Substitutions in a minibinder against 3-hydroxyacyl-CoA dehydrogenase

The target is 3-hydroxyacyl-CoA dehydrogenase from Actinomycetes.

Target sequence: MTTTLNEYFAPQPTSAAELPDPVPLLRSLTQGALEVLAGVREVDQLARWFSEDAFRALVTRANLSARARSARNQAPTRPSFQILSIRESAPVDNVIEAVVVVAGPGRTRAVAIRLEGFDGRWRASSLAIL

Starting binder sequence: MIEEEERFALFFKLAGEIDETLDAILNGASEEEVERLIRKAEESLKSYPEFKAWFYEQVRKAFEKR

The two are predicted to dock like this:
Amino acid sequence: MTTTLNEYFAPQPTSAAELPDPVPLLRSLTQGALEVLAGVREVDQLARWFSEDAFRALVTRANLSARARSARNQAPTRPSFQILSIRESAPVDNVIEAVVVVAGPGRTRAVAIRLEGFDGRWRASSLAIL
Amino acid sequence: MIEEEERFALFFKLAGEIDETLDAILNGASEEEVERLIRKAEESLKSYPEFKAWFYEQVRKAFEKR
Repeated sequence: MTTTLNEYFAPQPTSAAELPDPVPLLRSLTQGALEVLAGVREVDQLARWFSEDAFRALVTRANLSARARSARNQAPTRPSFQILSIRESAPVDNVIEAVVVVAGPGRTRAVAIRLEGFDGRWRASSLAIL
Repeated sequence: MIEEEERFALFFKLAGEIDETLDAILNGASEEEVERLIRKAEESLKSYPEFKAWFYEQVRKAFEKR
């Protein structure tokens, strides 16, 4: 008897070696997330690249950012930033943990991203703009 | 108590310390404050030695661009 149908249909880990270079995705998610928080990108455009929990966290953060802008009487403005550097590590075979250093007007920020490889693709299981 | 979640929490702590250090340098924080922040990040870098050389490179670049 096979163990369960859940094991048959469960997401299958995919080795980083079998996936595309994560760096372009890290850049795109960083840009997209910053644009979402600035109010100039629809969060749903990023949904396919996030786990459910990470996506809900991004939505929550975007709503908080929108309220903060409203309280300051600020309209959404396309963010001006430059990615200065990315450092990633692979703590386990199907995971990338990365820090993205981003320069903007008057501040530098770190963005922490965890990518997980499942079913032949990368998805962010966590993304935080610090 | 999932080991993966605990490891990611340590990674997040390091990322926050990198952020705080670089931001402080670029905003002209005192040498004493920058040294304190670097020492704090160095404690976390013991668990993430692969980030160490890169972190010092980012610090150097931040001083050059200040």

Every structure and every effect on binding described here is computed rather than measured.

Relative to the starting binder, is the A15→R variant predicted to bind the target more tightly or more loosely? Far more loosely. A15, in the binder's first helix, lightly brushes target V99, A110, A112 and L130, and with arginine there the binder cannot be placed reliably. A long, charged side chain probably fits poorly against this nonpolar patch. The starting binder remains the parent, meaning the best design so far, on which each variant is built.

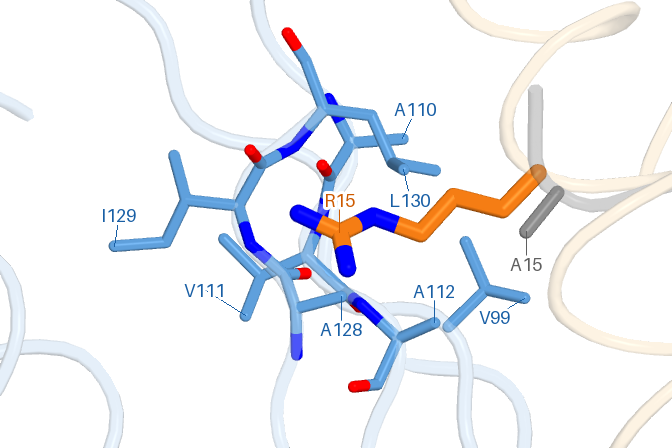
A15→R laid onto the parent's pose near target V99, A110, A112 and L130, with the old side chain gray, the new one orange and target residues blue. The close-ups each come from a single predicted structure, whose polar contacts are dashed; the text goes by what most predictions agree on, which may be fewer bonds.

In which direction do F12→W and F51→Y together shift predicted affinity? In neither; it stays about the same. Binder W12 rests on target A112 and A128, as F12 does. In the third helix, Y51 keeps the packing on target R87 and S89 but trades V99 for hydrogen bonds to S89 and the E97 backbone, while binder E50 loses its bond to S89. The gains and losses may cancel, and neither substitution is kept.

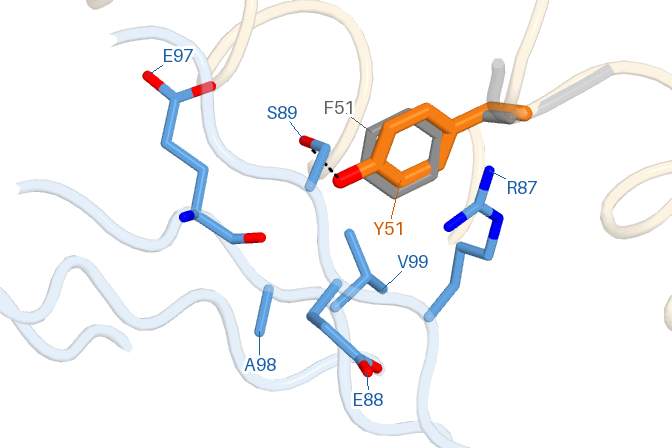
F51→Y beside target R87, S89, E97 and V99.

Is F51→H worth making? Probably not; binding is predicted to fall sharply. The parent's F51 lies against target R87, S89 and V99, whereas the histidine variant has no dependable bound model. Since tyrosine is tolerated in the previous pair, the site seems to prefer a six-membered ring to the smaller, more polar imidazole.

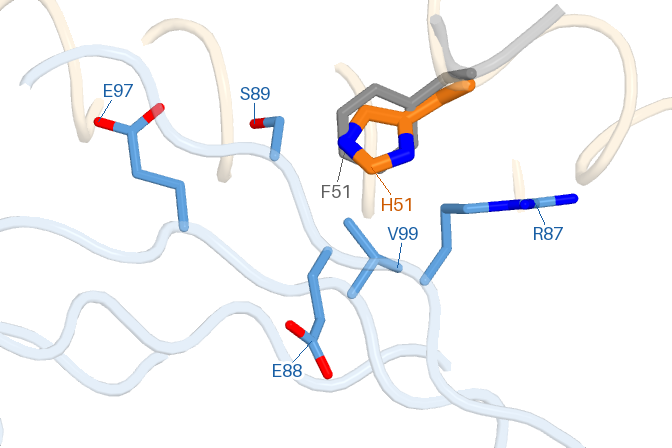
F51→H with target R87, S89 and V99.

Does E4→K give a tighter or a looser predicted binder than the parent? A tighter one. E4, early in the first helix, forms a salt bridge with target R114 but sits near the negative charge of target E116. Lysine still leans on R114 and pairs with E116, so turning that repulsion into an attraction plausibly explains the gain. This variant becomes the parent.

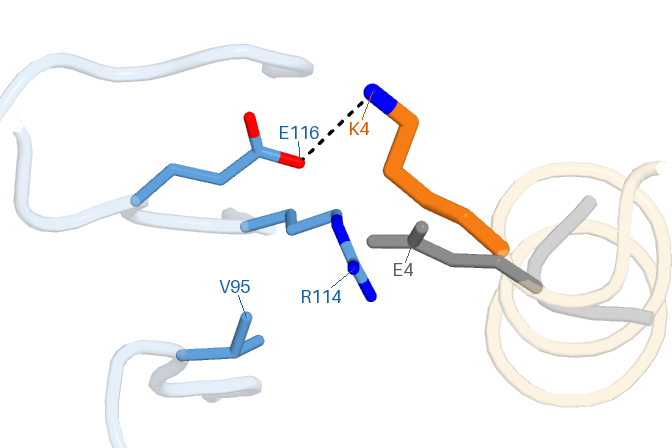
E4→K next to target R114 and E116.

Which way is W54→F expected to move affinity? Steeply downward. W54, in the third helix, covers target S85, R87, V99 and V101 and hydrogen-bonds to S85. Phenylalanine offers less surface and lacks the indole NH, which may be why no convincing complex emerges.

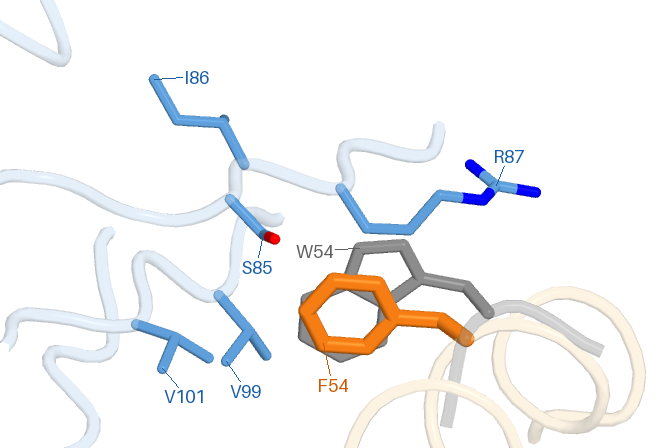
W54→F against target S85, R87, V99 and V101.

Would Y48→T with F51→A pay off? Probably not; a large loss of binding is predicted. Binder Y48, in a loop, only grazes target E97, while F51 sits firmly on target R87, S89 and V99. The variant's placement is uncertain. Removing the F51 ring is the likelier cause, although the pair does not separate the two effects.

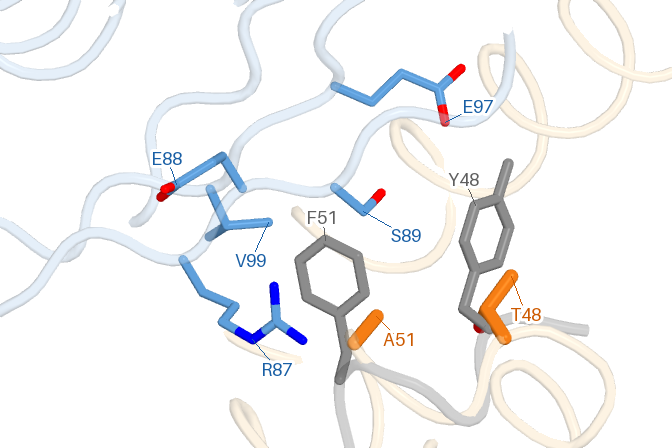
Y48→T and F51→A overlaid on the parent's pose, near target R87, S89, E97 and V99.

Compared with the parent, is A15→L modelled as tighter or looser? Much looser. Leucine matches the nonpolar character of target V99, A110, A112 and L130, which alanine just reaches, yet the variant finds no reliable pose. Taken with the arginine result, this suggests a shortage of room: a light contact need not mean there is a cavity to fill.

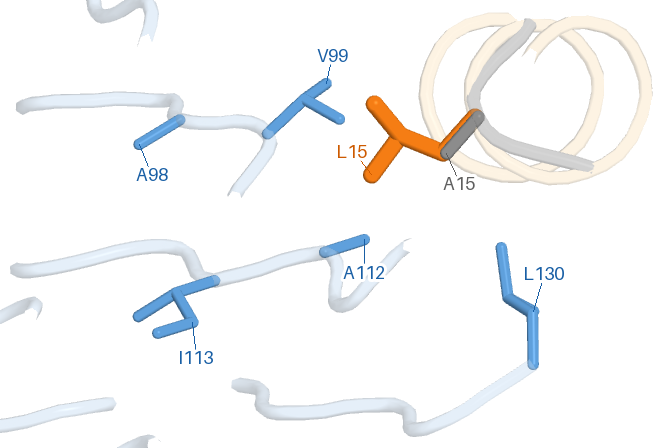
A15→L superimposed on the parent's pose, with target V99, A112 and L130.

Where does R7→L send predicted affinity? Far downward. R7, in the first helix, lies on target P91 and forms a salt bridge with target E97. Leucine cannot supply that charge pairing, and the bound arrangement becomes doubtful. A nonpolar side chain beside the glutamate may add to the cost.

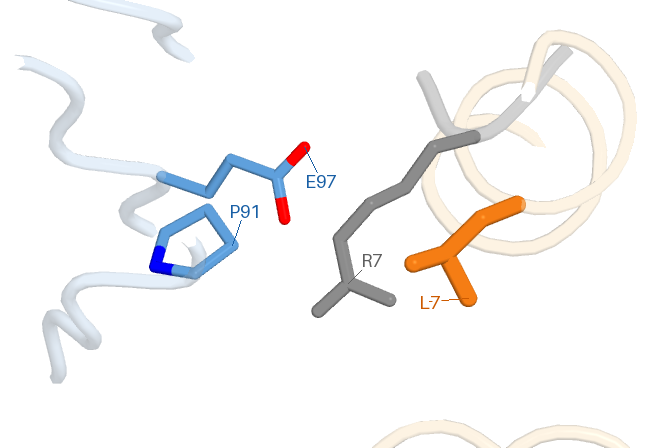
R7→L laid onto the parent's pose beside target P91 and E97.

Is there a case for R7→S together with L22→F? Probably not; binding is predicted to fall. Binder S7 only skims target E97 and R114, giving up the salt bridge and the P91 contact. Farther along the first helix, F22 keeps leucine's contact with target V101 and adds T108. Elsewhere, binder L26 and F51 gain packing while K4 and E50 lose some. The missing salt bridge may outweigh the additions, but F22 could also contribute to the decline.

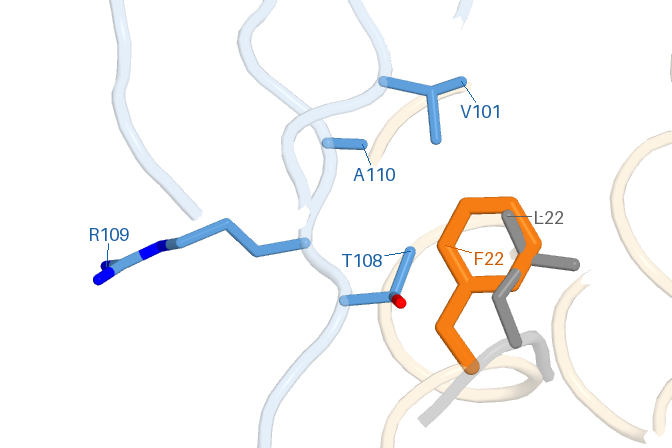
L22→F near target V101 and T108.

Is the variant with D19→S and F51→Q expected to hold the target more tightly or more loosely? Far more loosely. In the parent's first helix, D19 pairs with target R107, contacts R109, A110 and L130, and hydrogen-bonds to the A110 backbone. No trustworthy pose shows what serine does instead. Glutamine also removes the binder's ring from target R87, S89 and V99, which might alone account for the drop.

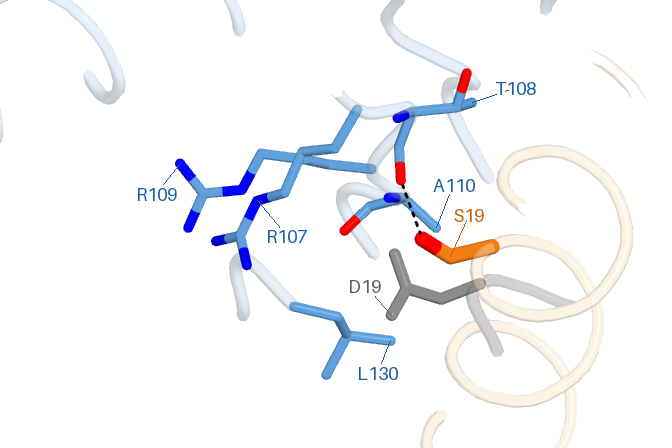
D19→S among target R107, R109, A110 and L130.

In which direction do D19→L and L22→F move computed affinity? Downward. Binder L19 lies against target T108, R109, A110 and L130 without aspartate's salt bridge or hydrogen bond, and F22 simply retains target V101. Although binder F8 and A15 gain packing, K4 stops packing against target R114, L26 leaves target T108, and D23 loses its bridge to target R107. Two bulkier neighbours may disturb how the helix sits, but neither can be singled out.

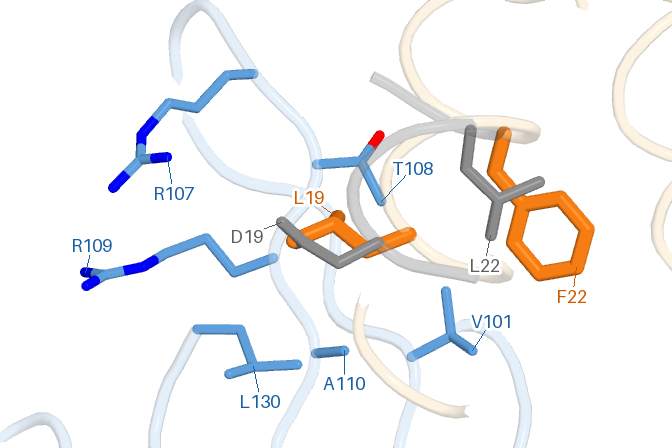
D19→L and L22→F with target V101, T108, R109, A110 and L130.

What about D19→A with Y48→F: is the pair worthwhile? Probably, yes; a large gain in binding is predicted. Binder A19 keeps contact with target R109 and A110, and F48 grazes target E97 just as tyrosine does. The salt bridges from binder D19 and D23 to target R107 disappear, along with the bond to the A110 backbone, while A15 settles onto target V99 and D23 onto target T108. Alanine favors helices and avoids the cost of stripping water from a carboxylate, so it may seat the helix more snugly, though F48 could share the credit. Both substitutions pass into the new parent.

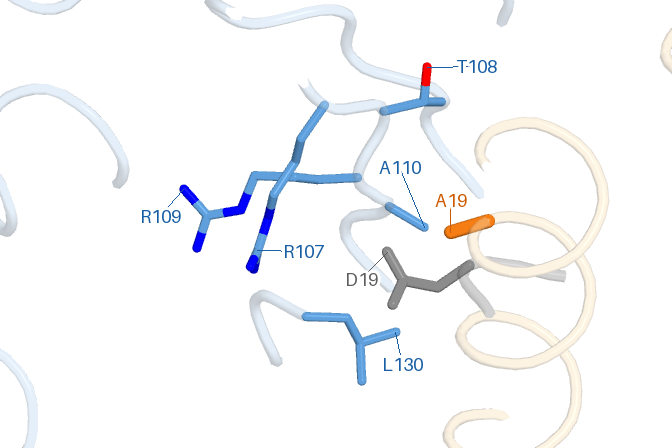
D19→A facing target R107, T108, R109 and A110.

Against this parent, do N27→T and W54→V give tighter or looser predicted binding? Much looser. N27, late in the first helix, hardly reaches target G106, whereas W54 spans target S85, R87, V99 and V101. The variant has no well-defined docking position. Valine's inability to replace the broad ring and its hydrogen bond is the likelier explanation, in line with W54→F.

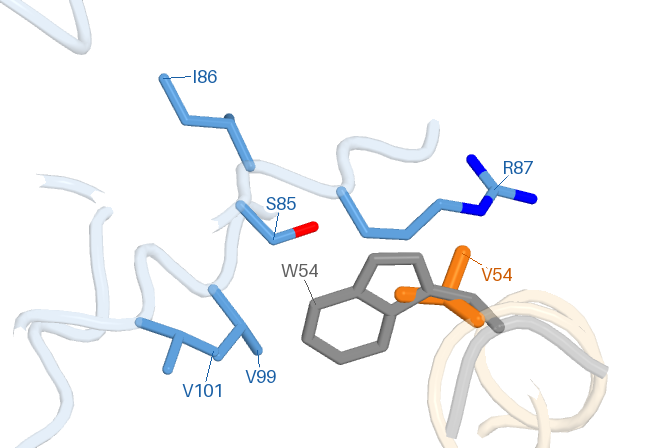
W54→V overlaid on the parent's pose, with target S85, R87, V99 and V101.

Which way do F48→I and E50→I push predicted affinity? Sharply down. Binder I48 has no lasting contact with the target. In the third helix, I50 touches target R87 and S89 but lacks E50's hydrogen bonds to them. One of those comes from the binder's backbone, so its loss hints that the branched side chains shift the junction of loop and helix.

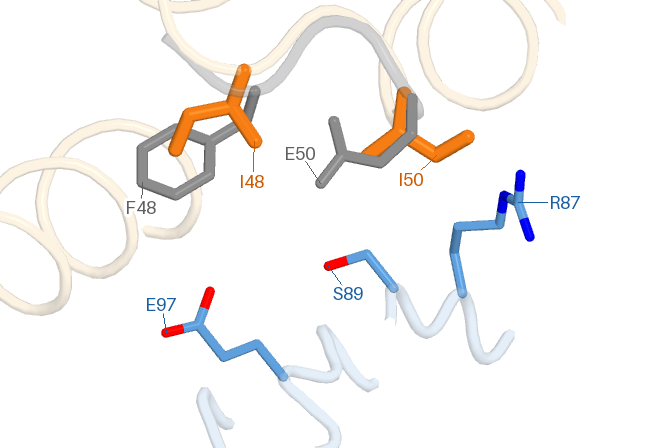
F48→I and E50→I near target R87, S89 and E97.

Is A15→D worth adopting? Probably not; binding is expected to weaken greatly. Binder A15 now rests on target V99, and the aspartate variant cannot be positioned with confidence. Burying a charge there is probably costly. With positive, nonpolar and negative replacements all faring badly, small size looks like the common requirement.

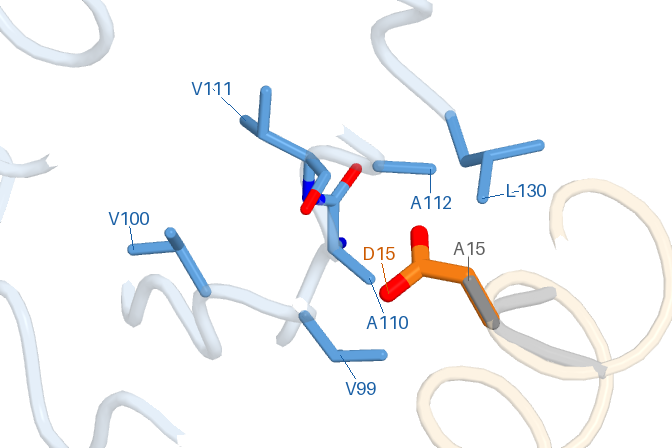
A15→D superimposed on the parent's pose, beside target V99, A110, A112 and L130.

Is the variant carrying F12→A and E50→S a tighter or a looser binder in the prediction? Tighter. Binder S50 preserves the hydrogen bonds to target R87 and S89 while removing a negative charge near target E97. A12 gives up phenylalanine's packing on target A128 and L130, but binder F8 now reaches target L127. Less repulsion, a better-seated first helix, or both may be responsible. The pair is carried forward as the parent.

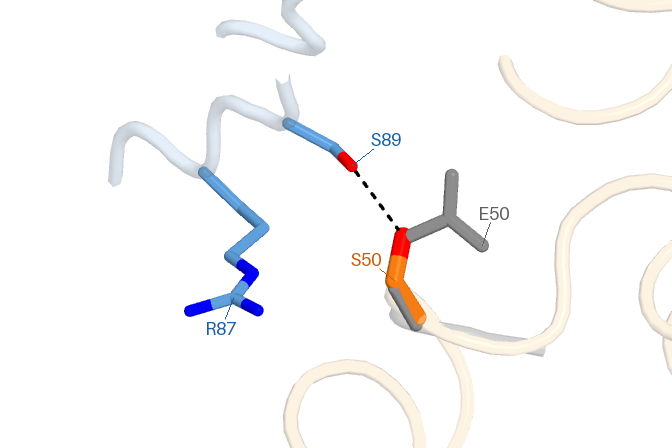
E50→S with target R87 and S89.

How do F11→Y and S50→Q shift expected affinity? Downward. F11, in the first helix, lies across target E97, A98, V99 and A112. Tyrosine gains hydrogen bonds to the backbone of target I113 and R114 but leaves A98 and V99. Binder Q50 keeps serine's hydrogen bonds and presses on target S89, which binder F51 no longer does. The new polar bonds may not repay the lost ring packing, though either substitution could be at fault. The parent stands.

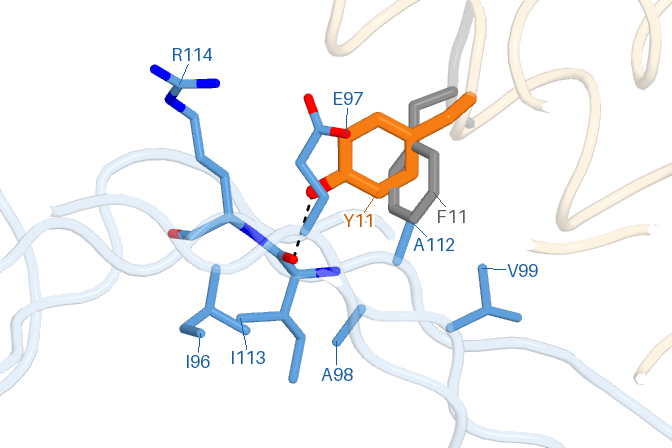
F11→Y among target E97, A98, V99, A112, I113 and R114.

The best design overall carries E4→K, F12→A, D19→A, Y48→F and E50→S. It is predicted to bind far better than the starting binder, with a confidently modelled interface.

Its sequence is: MIEKEERFALFAKLAGEIAETLDAILNGASEEEVERLIRKAEESLKSFPSFKAWFYEQVRKAFEKR

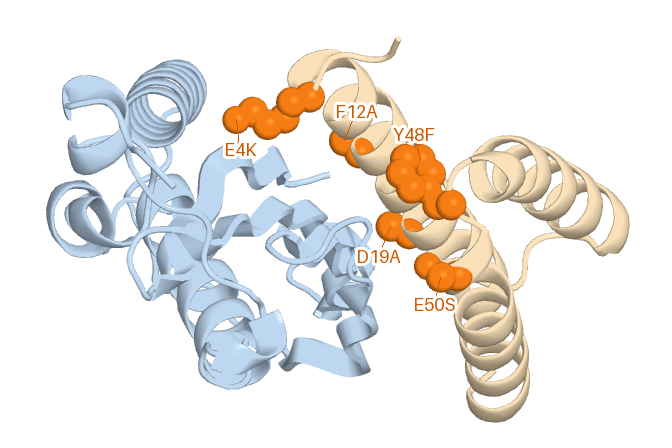
The whole final complex, with the target pale blue, the binder pale orange and the side chains that differ from the start as orange spheres.

For this target, the predictions favor a binder that lays aromatic side chains from its first and third helices across the target's strands. Binder F8 covers the area around target R114 and S126, F11 covers V99 and A112, F51 lies on R87, S89 and V99, and W54 spans S85 and V101. Tyrosine appears tolerable at position 51, but variants with smaller residues at 51 or 54 all fare badly.

Along the first helix, the predictions favor alanine at binder position 15 and, on the evidence of paired substitutions, at 12 and 19, with leucine retained at 22. Around this core they favor complementary polar groups: binder K4 with target E116, binder R7 with target E97, and a small, neutral residue at 50 that hydrogen-bonds to target R87 and S89. Phenylalanine at binder position 48 accompanies the largest predicted gain, although its contacts do not explain why. The things to avoid are bulk at 15, acidic side chains beside the target's glutamates, and giving up ring packing merely to add a hydrogen bond.